A phenylalanine on a loop of the target, ringed by side chains of a nanobody, marked out this site; nearby, a helical surface met the nanobody's CDR2. The target was an RNA polymerase sigma factor 70 region 4 type 2 domain-containing protein from Bacteroidota. All structures were computed, and every statement about binding is a prediction from a modeled interface, not a measurement.

Target sequence: MRRSFLLPKKSSSFVIGERTFPSVKNMEKNLDSEIWQRFINGDEKAFSYIFDTCHLQLFEYGQRFTSDENLVLDSIQDLFFELARKREKLSPTDNILFYLLKSLRLKIFNNLRKVRNIDSDIQADQVDEFRLDYSTEVDSEEKELKLDRLAEAINQLPPRQKETIYLKFYKNLSNAEVAEVMQVNYQSVGNSIQKAIQKLKAILDSDSIILFFQTRIR

Starting nanobody: DVQLVESGGGLVQAGGSLRLSCAASGFTFSNYTMYWGRQAPGKGREWVSGIDNYGIVTAYASSVKGRFTISRDNAKNTLYLQMNNLKPEDTALYYCARLKERGSSTDLVYWGQGTQVTVSS

Folding the sequences together gives this model.
Amino acid sequence: MRRSFLLPKKSSSFVIGERTFPSVKNMEKNLDSEIWQRFINGDEKAFSYIFDTCHLQLFEYGQRFTSDENLVLDSIQDLFFELARKREKLSPTDNILFYLLKSLRLKIFNNLRKVRNIDSDIQADQVDEFRLDYSTEVDSEEKELKLDRLAEAINQLPPRQKETIYLKFYKNLSNAEVAEVMQVNYQSVGNSIQKAIQKLKAILDSDSIILFFQTRIR
Amino acid sequence: DVQLVESGGGLVQAGGSLRLSCAASGFTFSNYTMYWGRQAPGKGREWVSGIDNYGIVTAYASSVKGRFTISRDNAKNTLYLQMNNLKPEDTALYYCARLKERGSSTDLVYWGQGTQVTVSS
């Protein structure tokens, strides 16, 4: 297991914790909406932008479902091929990564089904496995033990709860976006988060658990 | 190590212009969307403008739209902000920024020390 952890480096260029900038989401949404529109209209630089900014995050997400790296790469390739082929019929979006995460999830499940030779109707919406990793660099060995206990407890959560935490806190999706990616109802997202936090409160308080989700899970 | 160094600030009269620069090093500049932010005295931080990694789309806060122009030169690893028709309310510390990763928490950014812009009436 890799032990190096990138807490935001201690430089004047980086701020973490309670002293945060306001969300850049509005600015990002404006940029994404325009990039997506250009892509739909045939702009090759917009397509390159989408691939270049998203493919590593898509690969990271795909690896949470399977250790078969070729299956993940094939799923990403299938995704971008279909995206280019269907571009004129695509709906608008202001969150490109969210759109691609949703599409990739479906592609991964379809390709997993083909490898297992399983009927597509029942298993397209369910995750059998979702693997989380984490960063363990801390100030002391005593704190490291506590965080290791937390990470172990998180990894024993049901796969649906682990994916919800990943999409919500690491990929910074809204509850509605998480629900759409995972194809579950909106209430189930909130319930999964609450259940996960309740299980972990024996180790740390809720704010510390949420901070761990945001900063240490990969 | 990621470094962002802003320059070009100063004292200017209302109606004047300034061009801010941000020299980037320690990362592949052309792979990242870049932003300008500012913080006025006694006020919170706000985002001013953003530009995609290829420079094909830009975004602006409503308070600066039409007056400010963001641009980038990927060959020189430099981000720019041309500020025209400056107003006293534009007085702030200006900083350039890069997000840690696309799609991650917007609370995690790399940003420079900033350059002071002061607009006198």

Numbering runs sequentially along each chain, without an antibody scheme. Each variant was made from the current lead, initially the starting nanobody, and compared with it.

The CDR3 replacement D107Y was predicted to weaken binding greatly. The aspartate had no steady contact with the target, and the tyrosine variant could not be placed reliably, so the contacts left the loss unexplained.

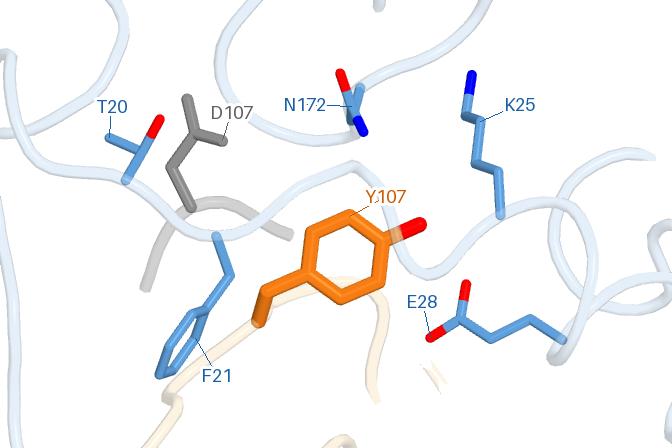
D107Y laid onto the earlier pose near target F21, K25 and E28, with the old side chain gray, the new one orange and target residues blue. These views use one predicted model apiece and draw its polar contacts as dashes; the discussion ignores those that don't recur across predictions.

With V57P in CDR2 and K100V in CDR3, predicted affinity fell steeply. Binder V57 had rested against target L31, E34 and I35, whereas K100 had no lasting partner. No dependable pose emerged. Proline may have distorted the backbone, but the effects of the two replacements could not be separated.

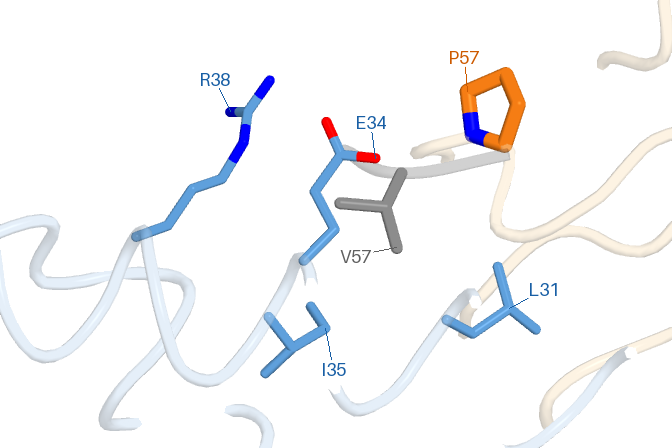
V57P laid onto the earlier pose beside target L31, E34, I35 and R38.

S105G left predicted affinity about the same. This CDR3 serine had grazed target Y170 and N172, and glycine still brushed N172. New contacts elsewhere, including a backbone hydrogen bond from binder G103 to target N172, brought no evident benefit.

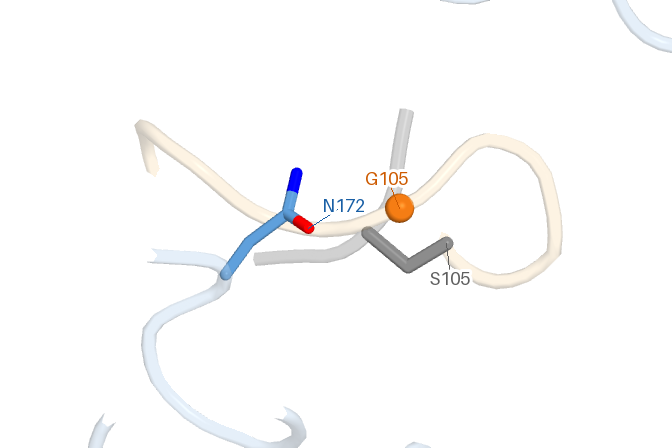
S105G beside target N172.

N53D, in CDR2, was expected to make little difference to affinity. The asparagine had lain against target Y49. In a different pose, the aspartate formed a salt bridge with target K168, touched S174 and hydrogen-bonded to the backbone of N175. The added charge thus found a partner, but in an arrangement that offered no advantage.

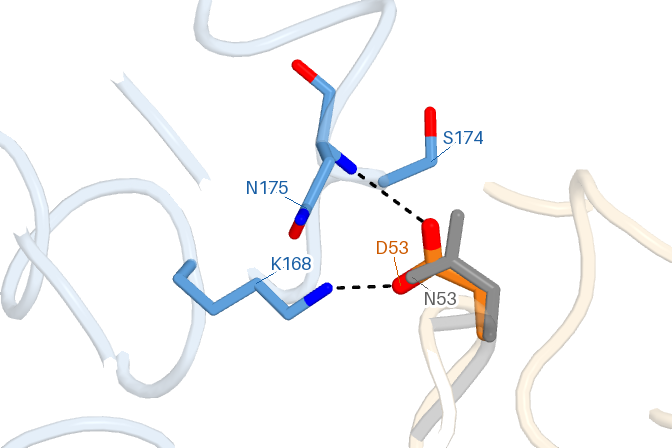
N53D with target K168, S174 and N175, the old binder laid onto the new pose.

The L99S variant was predicted to bind much more weakly. The CDR3 leucine had met target V24, and with serine the complex had no reliable pose. A small polar side chain may have removed hydrophobic support that this lead needed.

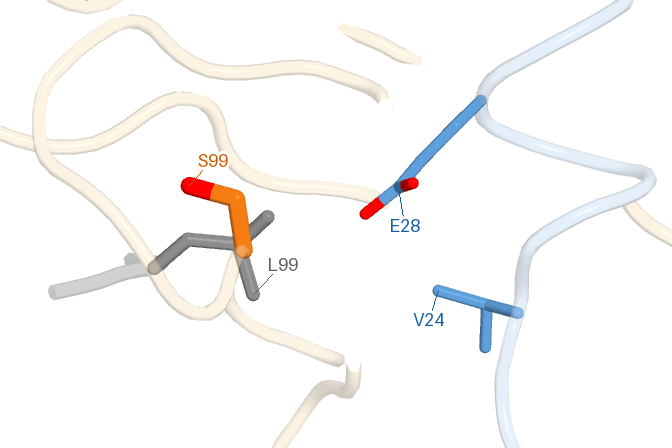
L99S near target V24 and E28.

V57I was expected to reduce affinity sharply. Valine had fitted against target L31, E34 and I35, but the isoleucine variant could not be positioned with confidence. Because isoleucine keeps the same hydrophobic character and adds just one carbon, the result suggested limited room against this helix.

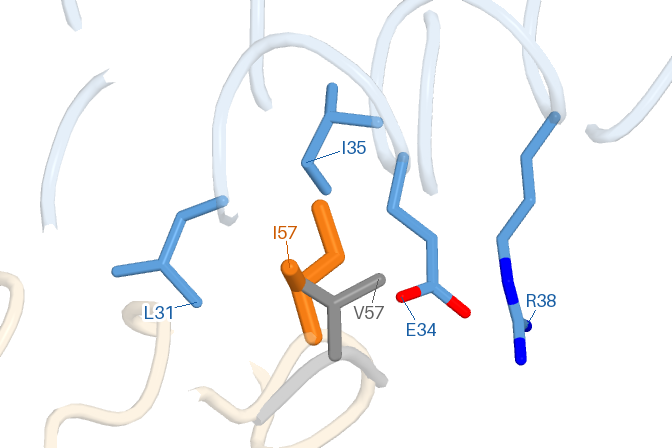
V57I laid onto the earlier pose beside target L31, E34, I35 and R38.

V57A was predicted to strengthen binding greatly, and this variant became the current lead. Alanine kept the contacts with target L31, E34 and I35. The pose shifted, bringing binder W47 against target M27 and binder Y54 against target K45 and D52. Removing the branched side chain probably let the neighboring surfaces settle together, a reading consistent with the isoleucine result.

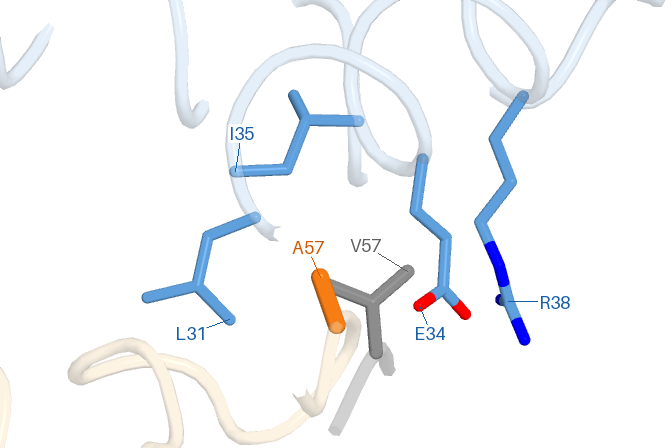
V57A beside target L31, E34, I35 and R38.

On the A57 background, G103P caused a large fall in predicted affinity. The CDR3 glycine had no stable contact, and proline only skimmed target N172. As the pose moved, binder I56 left target Y49, and binder R102 lost its salt bridge to target D32. Proline's restricted backbone may have bent the loop unfavorably.

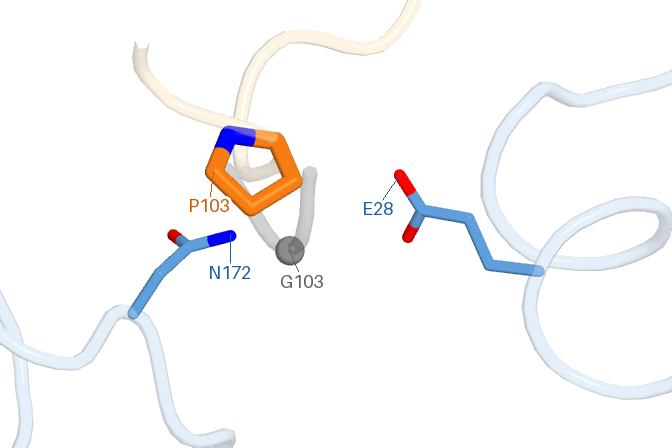
G103P near target E28 and N172.

L99S, now made alongside A57, produced no appreciable change in predicted affinity. Serine gave up the leucine's contact with target V24, and a shift separated binder A59 from target M27 and binder V109 from target F21. The contrast with the earlier L99S variant suggested that a better fit at position 57 made the leucine dispensable. The current lead nevertheless kept L99.

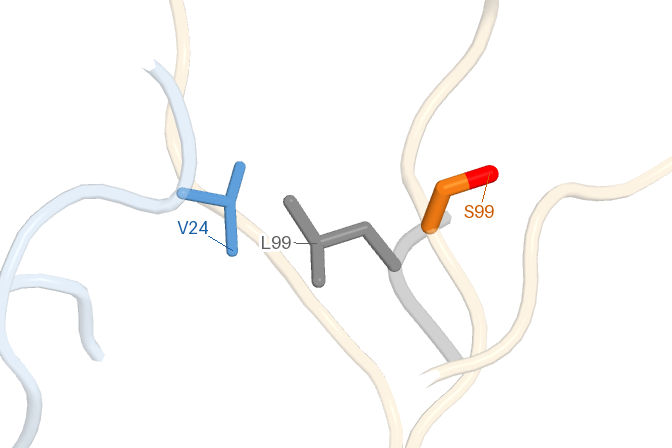
L99S beside target V24.

The CDR1 variant Y35L was predicted to bind about as tightly as the current lead. Tyrosine had covered target V24 and M27, while leucine reached only M27. Binder W47 traded target F21 and P22 for S23, and binder L99 gained target E28, so the rearrangement may have balanced the losses.

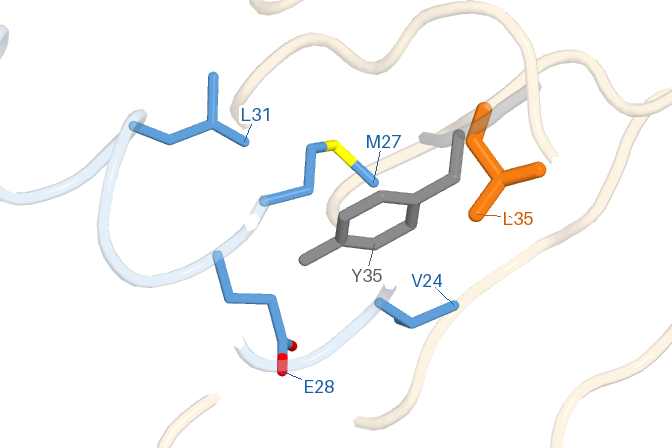
Y35L with target V24, M27, E28 and L31.

Predicted affinity held steady with L108Y. The CDR3 leucine had lightly touched target F14 and V15, and in a shifted pose the tyrosine leaned on target S13. The larger ring appeared to be accommodated without adding much.

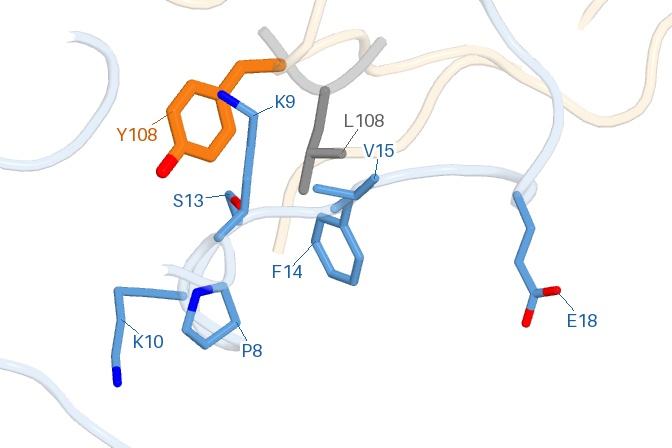
L108Y near target S13, F14 and V15.

I56R was predicted to weaken binding severely. The CDR2 isoleucine had nestled against target K45 and Y49, and the arginine variant had no trustworthy pose. A long cationic side chain plausibly suited this spot poorly, since it replaced compact hydrophobic packing and brought positive charge near target K45 and R38.

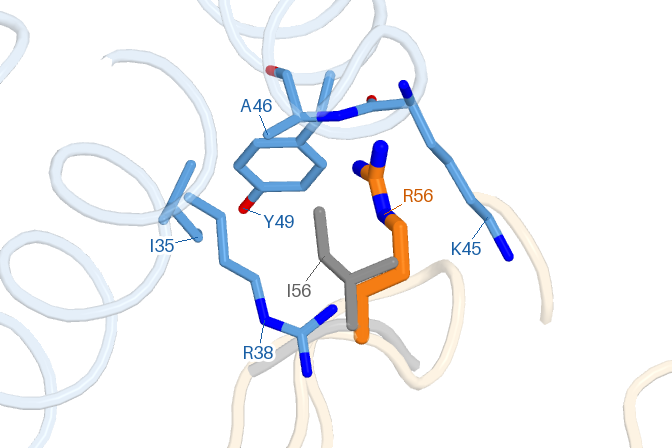
I56R laid onto the earlier pose among target I35, R38, K45, A46 and Y49.

With Y35R, predicted affinity fell far below that of the current lead. The tyrosine had lain on target V24 and M27, and the variant's placement was uncertain. Since leucine had been tolerated here, the likely difficulty was burying a charge against nonpolar side chains, more than losing the ring.

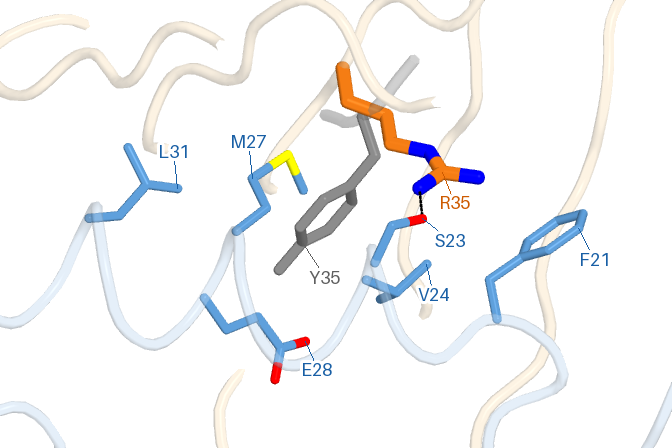
Y35R near target V24, M27, E28 and L31.

G103N was essentially neutral for predicted affinity. Unlike glycine, asparagine rested against target Q57, although the salt bridge between binder R102 and target D32 disappeared. That bridge had also been lost with G103P, so its absence alone was unlikely to explain the proline result.

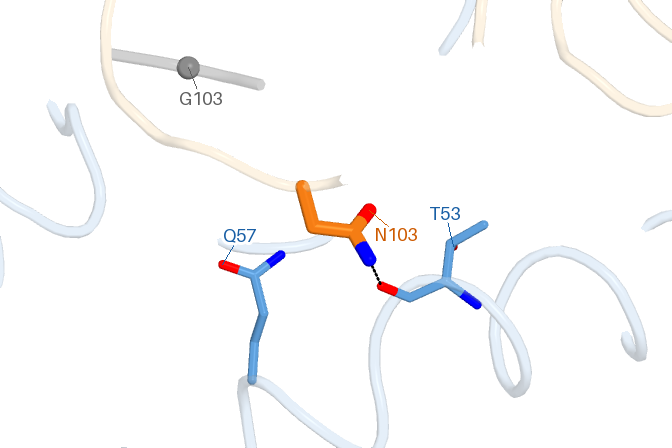
G103N with target T53 and Q57, the old binder laid onto the new pose.

L108D was expected neither to enhance nor to reduce affinity noticeably. Of the leucine's glancing contacts with target F14 and V15, aspartate kept only the first. Binder Y95 and V109 slipped off target F21, and binder W47 off target P22. Tolerance of both a ring and an acid suggested that position 108 was peripheral.

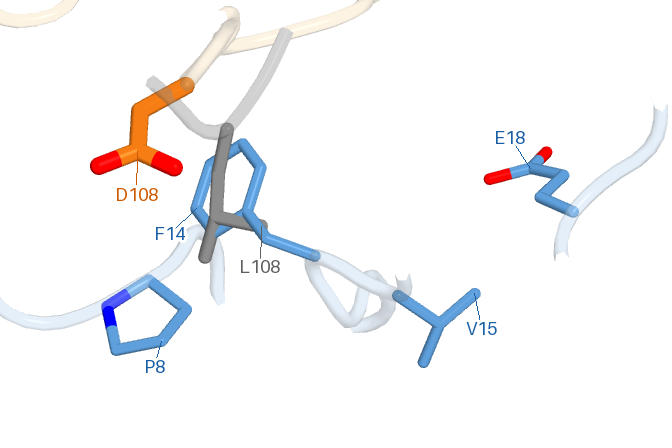
L108D near target P8, F14, V15 and E18.

Predicted affinity rose with T33K in CDR1, and the replacement joined A57 in the current lead. Threonine had only brushed target L31 and Y49; lysine extended these faint contacts to target E28 and D32. In the shifted pose, binder Y35 gained a hydrogen bond to target E28, while binder R102 lost its bridge to target D32. A positive charge near these acidic residues may have helped, though the lysine formed no salt bridge in this model.

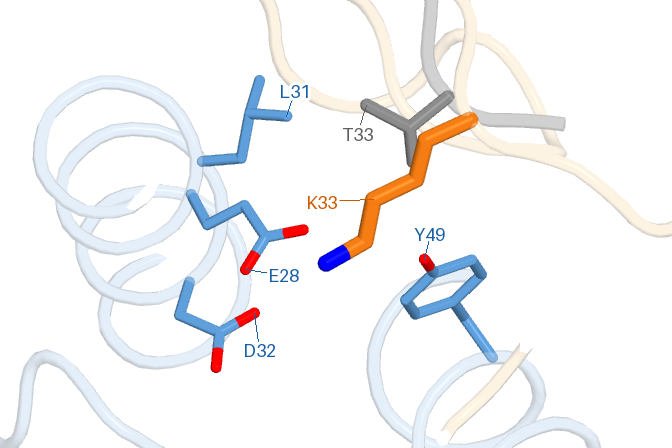
T33K with target E28, L31, D32 and Y49.

The G103Y variant was predicted to bind much as the current lead did. Glycine, in this lead, lay just within reach of target Y170 and K171, whereas tyrosine settled against target Q57, as asparagine had. The position evidently had room for bulk, which pointed again to backbone restriction as proline's drawback.

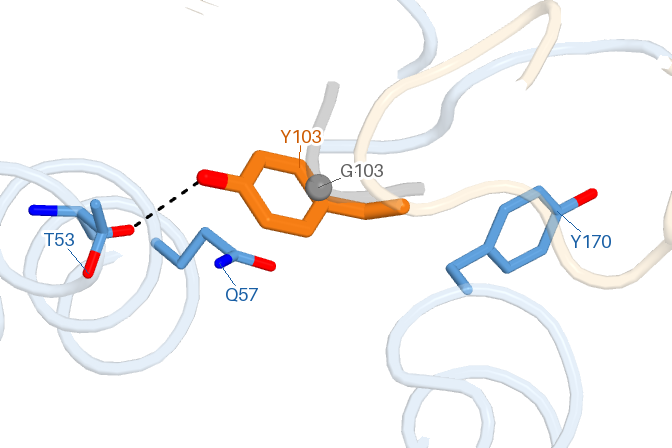
G103Y near target T53, Q57 and Y170.

Together, N53S in CDR2 and Y110F in CDR3 were expected to enhance affinity, and both were kept. The asparagine had packed against and hydrogen-bonded to target Y49, which serine merely grazed. Binder Y110 had no steady partner, and phenylalanine made only slight contact with target F14. With a shift in pose, binder Y54 gained a backbone hydrogen bond to target K45, and binder I56 exchanged target R38 for I35 and A46. Binder Y35 lost its hydrogen bond to target E28, and binder V109 left target F21. The smaller serine may have let CDR2 seat better, but neither replacement was tested alone.

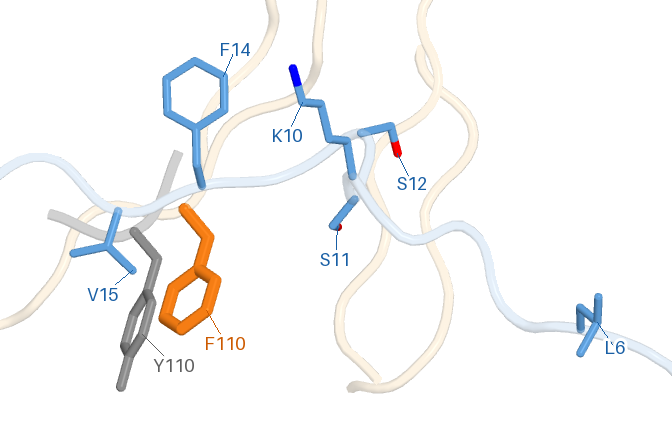
Y110F near target K10, S12, F14 and V15.

That variant, carrying T33K, N53S, V57A and Y110F, was the best of the series. Its interface was modeled with confidence, and it was predicted to bind far more tightly than the starting nanobody.

Final nanobody: DVQLVESGGGLVQAGGSLRLSCAASGFTFSNYKMYWGRQAPGKGREWVSGIDSYGIATAYASSVKGRFTISRDNAKNTLYLQMNNLKPEDTALYYCARLKERGSSTDLVFWGQGTQVTVSS

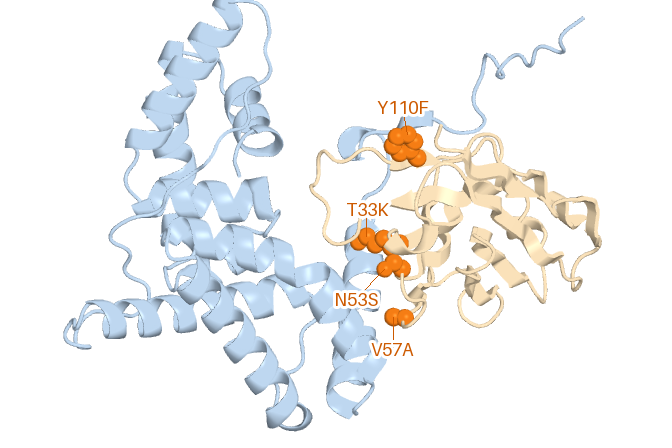
The whole final complex, with the target pale blue, the binder pale orange and the side chains that differ from the start as orange spheres.

The predictions favored, above all, a close fit of CDR2 against the target's helices. This meant a small alanine at binder position 57 facing target L31, E34 and I35, a hydrophobic I56 against target I35, K45, A46 and Y49, and a Y54 that both packed there and hydrogen-bonded to target D52. Lysine was preferred to threonine at binder position 33, and in the final model it formed a salt bridge with target E28, while binder R102 again paired with target D32. Binder S53 and F110 were favored as a pair. The framework residues R45, W47 and W111 enclosed target F21, although they were never varied.

Binder position 35 accepted tyrosine or leucine against target M27, and leucine was the safer choice at 99. Positions 105 and 108 tolerated the replacements tried, as did 103 apart from proline, but offered no gain. The predictions argued against branched side chains at 57, arginine at 35 or 56, proline at 103, tyrosine at 107, and the combination of V57P with K100V.